The target is an Rsd/AlgQ family anti-sigma factor from Halomonadaceae.

Target sequence: MDKAAYHKRWDQLEQMQREYSNLPESGVENLEALHKMLVNTFREFVVACYCDHWRDAYRGAAFPLDSDREVLIARAIKAHHWTPGIATSLSSYDLALSLIDELATFTLTEMAVHVSYMNLQALPKADYQALIQPHE

Starting minibinder sequence: MSKKRQVLRALKEIAYDYRVGIISNEKDLEKALKELEKDLKEIYKDNPELVDIKEFVKMVKEAFDNAEDEDELAYRLVMLSGNVQ

This is the structural model for those sequences.
Amino acid sequence: MDKAAYHKRWDQLEQMQREYSNLPESGVENLEALHKMLVNTFREFVVACYCDHWRDAYRGAAFPLDSDREVLIARAIKAHHWTPGIATSLSSYDLALSLIDELATFTLTEMAVHVSYMNLQALPKADYQALIQPHE
Amino acid sequence: MSKKRQVLRALKEIAYDYRVGIISNEKDLEKALKELEKDLKEIYKDNPELVDIKEFVKMVKEAFDNAEDEDELAYRLVMLSGNVQ
Repeated sequence: MDKAAYHKRWDQLEQMQREYSNLPESGVENLEALHKMLVNTFREFVVACYCDHWRDAYRGAAFPLDSDREVLIARAIKAHHWTPGIATSLSSYDLALSLIDELATFTLTEMAVHVSYMNLQALPKADYQALIQPHE
Repeated sequence: MSKKRQVLRALKEIAYDYRVGIISNEKDLEKALKELEKDLKEIYKDNPELVDIKEFVKMVKEAFDNAEDEDELAYRLVMLSGNVQ
């Protein structure tokens, strides 16, 4: 995935977090709201990149995995030996949470790390370094 | 992408360029501000009344002059992205 595609994905996720938190499309009123929104955006970006990785790894499978949710379902079934009925009953958030050990060891691509650095600049250096360091 | 989001991205790029040393002196800053002016003209070409480009670029330069460190600068630039429509 190229730099522009990663930025487009980040922008979509950031806007979802801003809407969820009743924040404007740009700017913020205080540092705490900005920090929380950016941390949540980064976490969703990691999940999205994880799903892209596994979608590519499953390329050519009999069941195409077109959405991030479908990837999360497939990974959760494998990781936990769940029935498909159990996995499909969970939210995308709960599916990602069930995969926390895999997500904790998942490493972003160099370009995804670069895009993350660019989009996290409003956080203090120590805070964005803590988020990104596991992926370097 | 909305005009506000395009401005936010442009200011994030400036904050990044400063932090990594692409903007390291007054000449680099002048070049970055000139590029911002060009970006704003393109973003608002169909609605030039929605932004005072000269005033906005001045506010960005003031953020550089007044911020105590690169973290505060980045925060100020993200805040300024809310000052346009």

Every structure and outcome here is computed, so the comparisons reflect predicted interfaces and not measured binding.

Q: How does the starting design respond to K12T, in the binder's first helix?

A: The candidate scores above the start, and K12T is kept. The lysine forms a salt bridge with target E14 and a hydrogen bond with target N119, whereas the short threonine only grazes target M118 and Q121. Binder R5 now pairs with E14, despite coming near the positive target R18, which may make up for the loss.

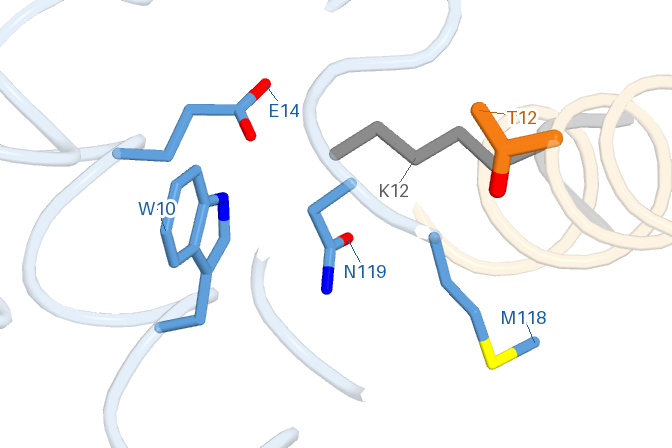
K12T beside target E14, M118 and N119, with the old side chain in gray, the new one in orange and target residues in blue. The close-ups each come from a single predicted structure, whose polar contacts are dashed; some don't hold up in repeat predictions, and the text doesn't count them.

Q: What happens when that design takes T12R+D69N+A74G?

A: It scores above the best design so far, and all three substitutions carry forward. Binder R12 reaches target E14 for a salt bridge and hydrogen-bonds to target N119, although it lies near target R18. In helix 4, G74 gives up most of alanine's contact with target Q121, while loop position 69 has no lasting contact either way. Arginine's reach is a plausible benefit, but this candidate cannot apportion the credit.

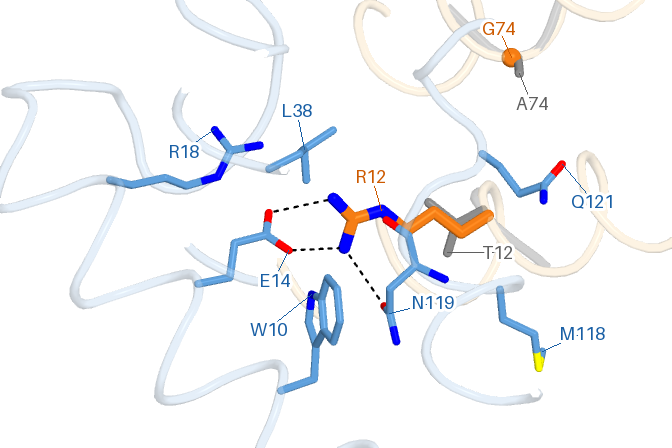
T12R and A74G with target E14, R18, N119 and Q121.

Q: What if the same position turns hydrophobic, with R12L?

A: Leucine scores below arginine, so R12 stays. The salt bridge to target E14 and the hydrogen bond to target N119 disappear, and leucine merely brushes target M118, N119 and Q121. Its shorter, nonpolar side chain apparently finds too little to lean on in exchange for those bonds.

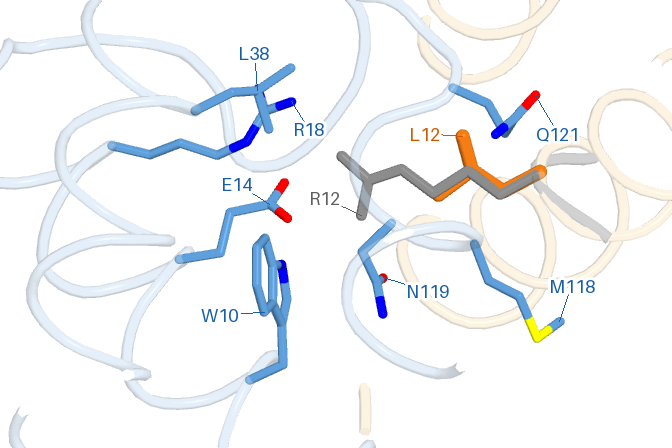
R12L among target E14, R18, M118, N119 and Q121.

Q: What does S2Y do in the loop at the binder's N-terminus?

A: This candidate scores about level with the best design so far and is not adopted. Serine's hydrogen bond to target E25 is lost, and tyrosine finds no lasting partner. Nearby contacts shuffle, with binder R9 gaining a salt bridge to target D11. The serine's bond therefore seems dispensable.

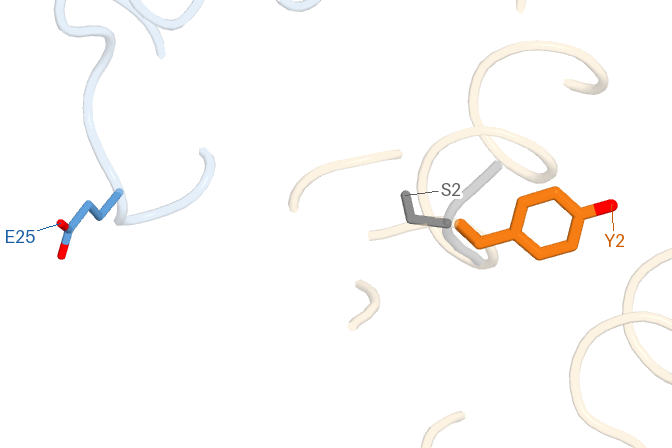
S2Y next to target E25.

Q: How does R5Y+L8V+A15V+S81G, spread over helices 1 and 4, compare?

A: It scores far below the best design so far. Binder Y5 hydrogen-bonds to target D11 and E14 but, being neutral, cannot keep arginine's salt bridges to them. The smaller V8 loses target S26, G81 loses the hydrogen bonds to target S26 and G27, and V15 still rests against target Q121. Both the missing charge and the looser hold on that target loop could contribute.

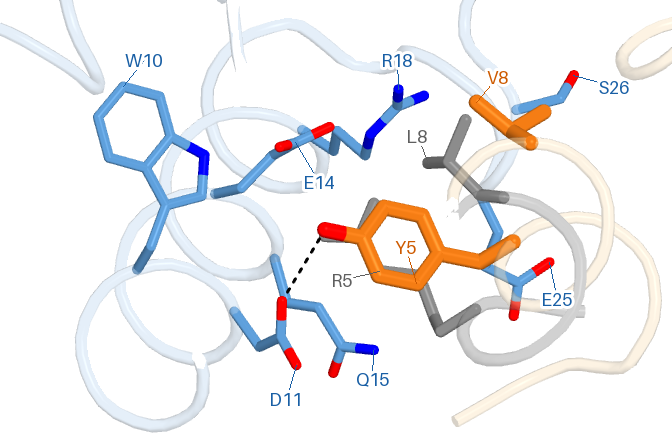
R5Y and L8V with target D11, E14, E25 and S26.

Q: What comes of R5H+R12S+G74F?

A: The result is far below the best design so far, and the binder cannot be placed reliably on the target. The substitutions remove the arginines that pair with target D11 and E14, and put a bulky ring where glycine lies close to target Q121 and A122. Lost charge pairing and crowding are both reasonable guesses.

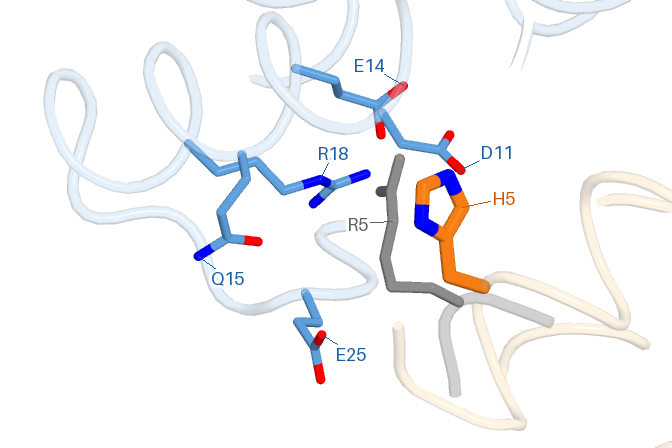
R5H with target D11, E14, Q15, R18 and E25.

Q: Farther along helix 1, what is the effect of R19G?

A: On its own, it sends the candidate far below the best design so far, with no dependable binding arrangement predicted. Binder R19 hydrogen-bonds to the backbones of target Q121 and L123 and to the Q121 side chain, and lies against target Y128. Glycine can do none of this and also tends to destabilize helices. The arginine looks like an anchor.

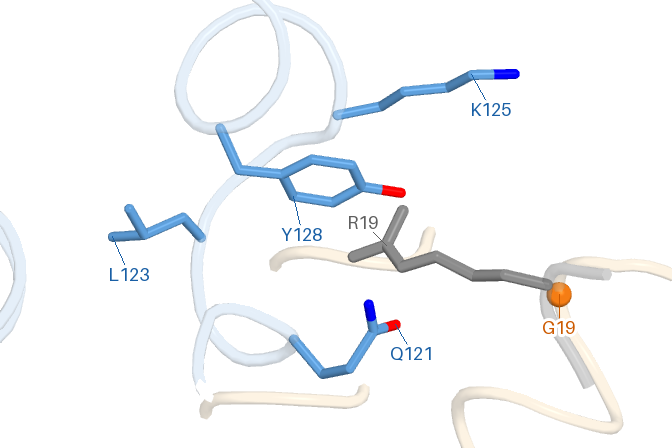
R19G, with the candidate laid onto the earlier design's pose, near target Q121, L123, K125 and Y128.

Q: Where does R12S+A15H+Y75W+V78T land?

A: It lands far below the best design so far, and its placement is uncertain. Beforehand, binder R12 pairs with target E14, A15 meets target Q121, Y75 covers target L31 and L34, and V78 sits against target A122. Larger residues at 15 and 75 may not fit, and threonine brings a hydroxyl to a nonpolar contact, but these effects cannot be separated.

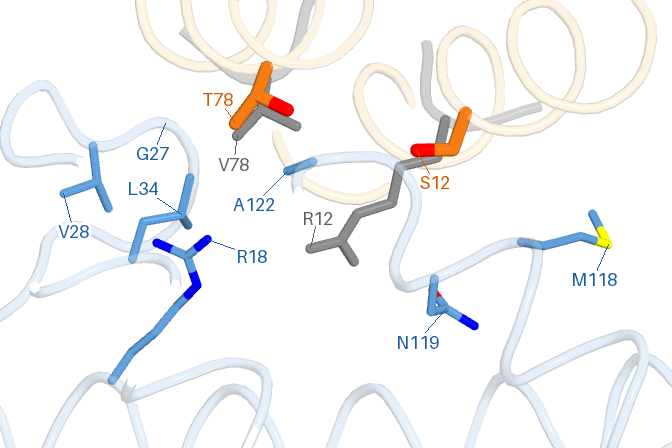
R12S and V78T with target R18, L34, N119 and A122.

Q: What about M1L+L8Y+Y16W, in the N-terminal loop and helix 1?

A: This set scores far below the best design so far and yields no trustworthy model of the complex. Binder M1 ordinarily touches target D11, L8 touches target S26, and Y16 nestles among target H114, Y117, M118 and Q121. The added bulk at 8 or 16 may be more than those sites can hold.

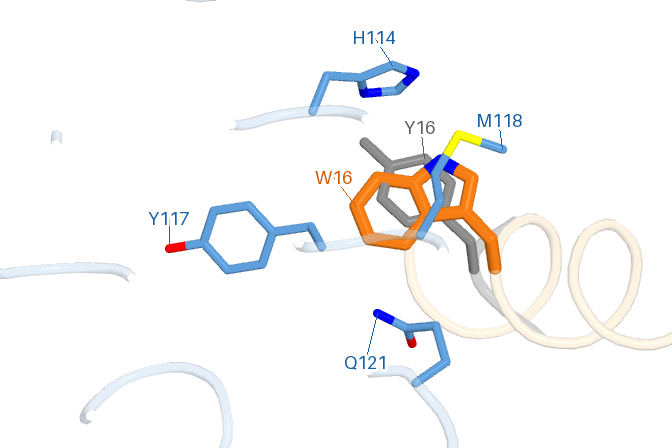
Y16W against target H114, Y117, M118 and Q121.

Q: How does the binder take E13D+R19Q+D71E+S81M?

A: It scores far below the best design so far and settles into a different pose. Binder position 13 loses target M118, position 19 loses target Q121, L123 and Y128, and position 71 loses target P124 and K125. Binder M81 touches target M16 in place of serine's bonds to target S26 and G27. Because the whole binder moves, no loss can be pinned on its local substitution alone.

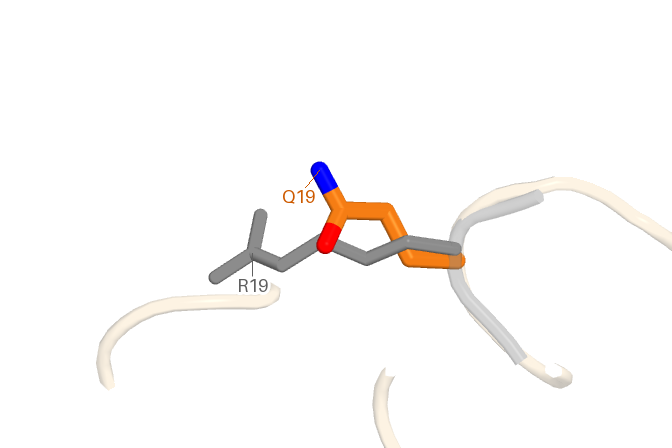
R19Q, with the earlier binder laid onto the candidate's pose and no target residue near enough to draw.

Q: What follows from R19F+Y75F+G82N?

A: The candidate falls far below the best design so far, without a convincing docked position. Phenylalanine cannot supply the hydrogen bonds that binder R19 makes to target Q121 and L123. In helix 4, Y75F removes a hydroxyl from the ring on target L31 and L34, and G82N adds a side chain near target S26 and G27. Given R19G, losing the arginine is a likely cause, though it is not isolated here.

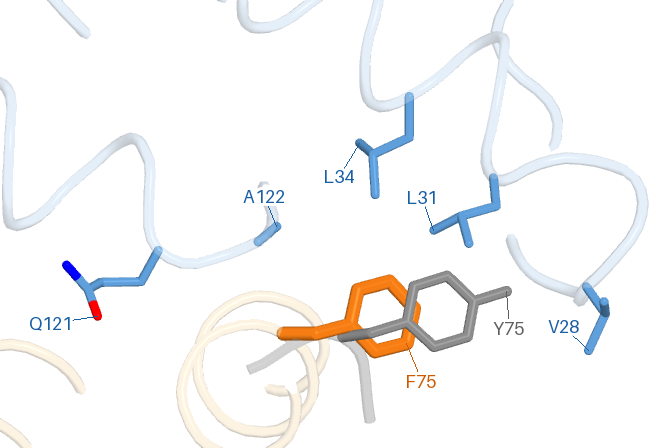
Y75F with target V28, L31, L34, Q121 and A122.

Q: What does A15V, in helix 1, do by itself?

A: It scores below the best design so far, so alanine stays. Either residue contacts target Q121, and the only contact lost is between binder R5 and target Q15, which explains little. Valine's branched side chain is less suited to a helix and may shift the fit.

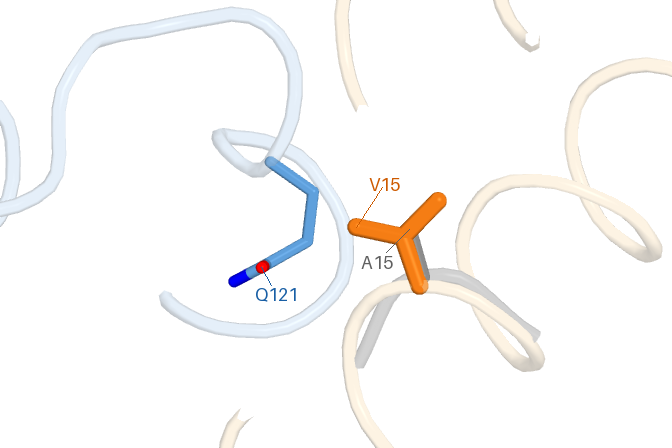
A15V beside target Q121.

Q: How does the single substitution L8W fare in the same helix?

A: Tryptophan scores far below leucine, and the prediction no longer settles on a binding position. Binder L8 rests against S26 in a target loop. A large, rigid ring may crowd that spot, as may the tyrosine tried there earlier in combination.

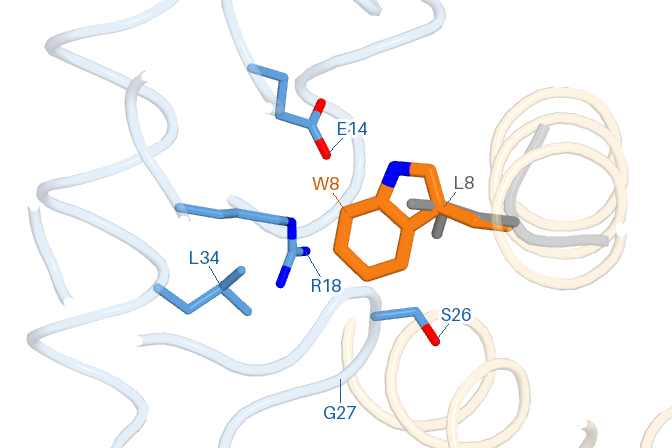
L8W with target E14, R18, S26, G27 and L34.

Q: What happens with Y16F, which removes a hydroxyl in helix 1?

A: The candidate scores above the best design so far and takes its place. Binder F16 keeps the ring's contacts with target H114, Y117, M118 and Q121, while the hydrogen bond to H114 goes, as does binder L8's contact with target S26. This suggests that the ring's fit is what matters. A partly buried hydroxyl must shed water, and its hydrogen bond may not repay that cost.

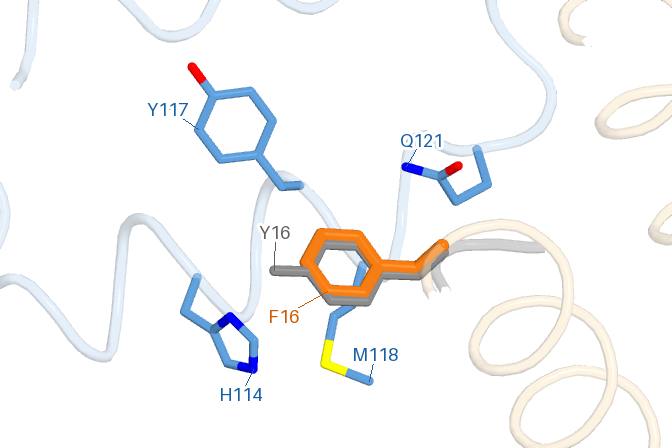
Y16F among target H114, Y117, M118 and Q121.

Q: From there, how does R5Q+R12K+F16Y+G74N compare?

A: It comes out far below the best design so far. Binder Q5 lacks the salt bridges to target D11 and E14, although K12 still engages target E14 and N119. Y16 regains its bond to target H114, undoing a favorable substitution. Binder N74 hydrogen-bonds to target Q121, while binder R19 loses its bond to that residue's backbone. The new polar contacts apparently do not offset what is given up.

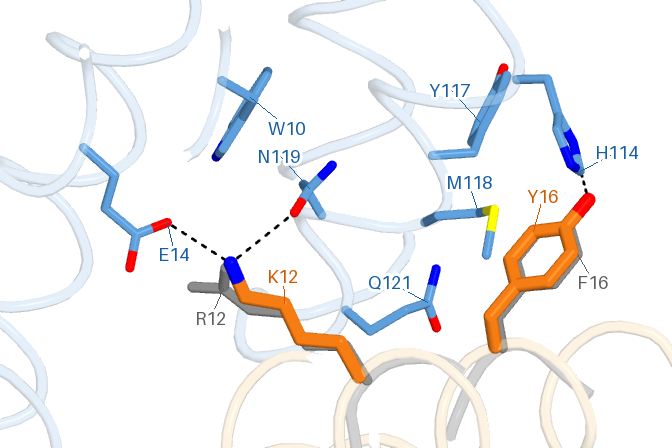
R12K and F16Y with target E14, H114, Y117, M118, N119 and Q121.

Q: What is the result of E13F+F16H+E70Y+D71N, in helices 1 and 4?

A: It scores far below the best design so far, and the complex is too uncertain to read new contacts from. Originally binder E13 lies against target M118, E70 skims target K125, and D71 meets target P124 and bonds to the K125 backbone. Removing these acidic groups may matter, as may putting a smaller, more polar ring at position 16.

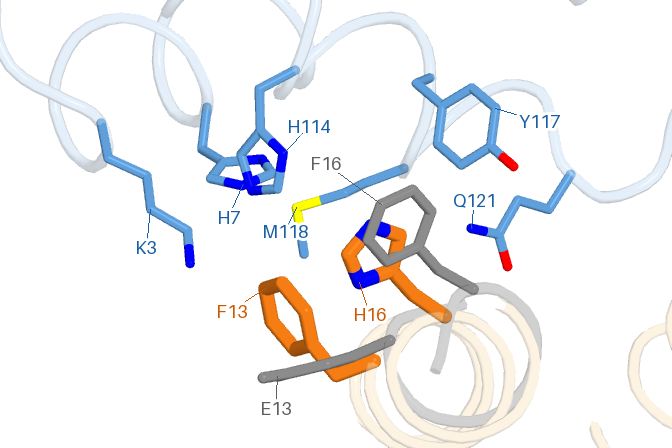
F16H and E13F with target H7, H114, Y117, M118 and Q121.

Q: What about E26K+N47Q+A63V+R76N, in helix 2, a loop, helix 3 and helix 4, respectively?

A: This candidate scores above the best design so far, and all four substitutions are kept. None of these binder positions holds a lasting target contact before or after. Elsewhere, binder E70 gains a salt bridge to target K125, L8 regains target S26, and M79 loses target E29. An indirect change in shape or charge distribution is possible, but the contacts do not single out a substitution.

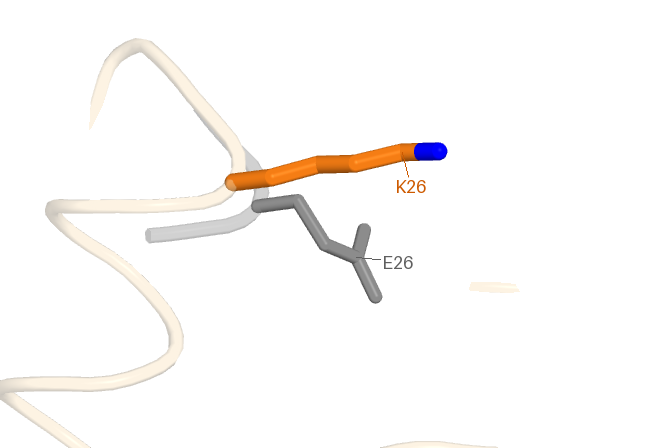
E26K on the binder, with no target residue within drawing distance.

Q: What does R12S do on its own?

A: Serine scores below arginine, and R12 is retained. Binder S12 touches target Q121 but gives up the salt bridge to target E14 and the hydrogen bonds to the side chain and backbone of target N119. Binder R5 also loses its bond to the backbone of target E25. As with leucine, a new salt bridge between binder R9 and target D11 seems insufficient compensation.

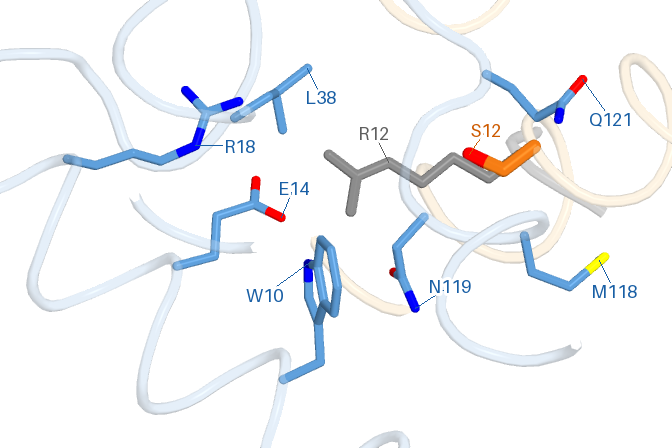
R12S with target E14, R18, M118, N119 and Q121.

Q: How does L8F+F16L+D71E+M79V turn out?

A: It scores far below the best design so far, with no reliable placement on the target. The set adds a ring beside target S26 and removes the ring that lies against target H114, Y117 and M118. It also lengthens the acid near target P124 and K125 and shortens the side chain touching target G27 and V28. Each substitution preserves charge or hydrophobicity, which suggests that shape matters too.

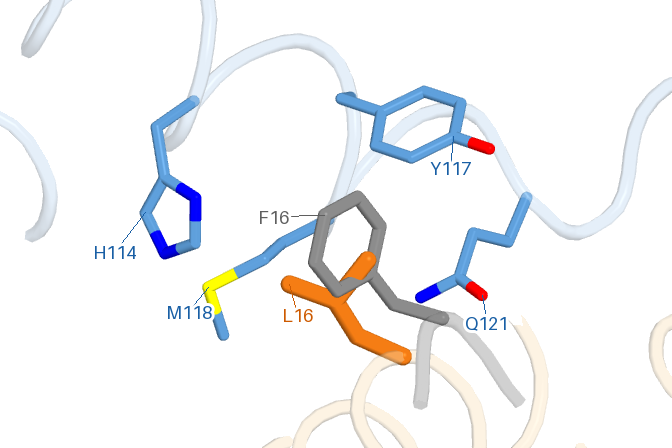
F16L facing target H114, Y117, M118 and Q121.

The best design overall carries K12R+Y16F+E26K+N47Q+A63V+D69N+A74G+R76N relative to the start. It scores far above the starting design, and its interface is predicted with confidence.

Final sequence: MSKKRQVLRALREIAFDYRVGIISNKKDLEKALKELEKDLKEIYKDQPELVDIKEFVKMVKEVFDNAENEDELGYNLVMLSGNVQ

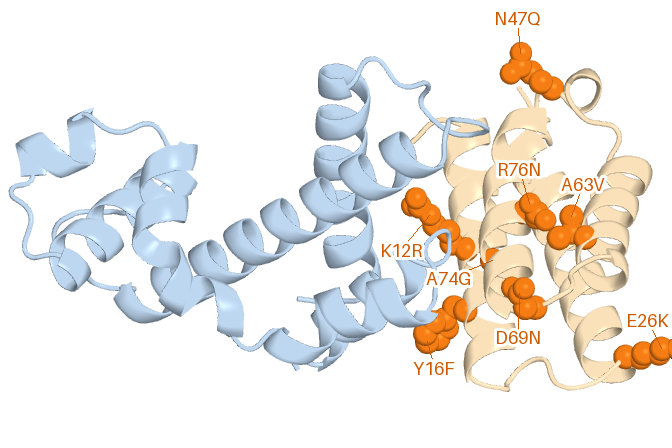
The whole final complex, with the target in pale blue, the binder in pale orange and side chains that differ from the start as orange spheres.

For this target, the predictions favor a binder whose first helix presents long, positive side chains along with a well-fitted aromatic ring. Single substitutions give the clearest support for R19, which bonds to the target's Q121 and L123 backbones and to Y128, and for F16, which outperforms tyrosine against target H114, Y117, M118 and Q121. At binder position 12, arginine reaches target E14 and N119 and is preferred to leucine or serine. Charge alone seems insufficient there, since threonine scores above lysine in the starting design. Binder R5 pairs with target D11 and E14 and appears worth keeping, though it is only ever replaced in combination.

Helix 4 supplies the rest of the modelled interface. Binder E70 and D71 offer acidic groups near target K125, Y75 covers target L31 and L34, V78 meets target A122, and M79 and S81 hold the target loop from S26 to V28. Support for these choices comes from contacts and combined substitutions, so it is less direct.

The predictions disfavor removing R19, enlarging L8 to tryptophan and replacing A15 with valine. They also caution against assuming that an extra hydrogen bond helps, or that a chemically similar side chain will fit the same space.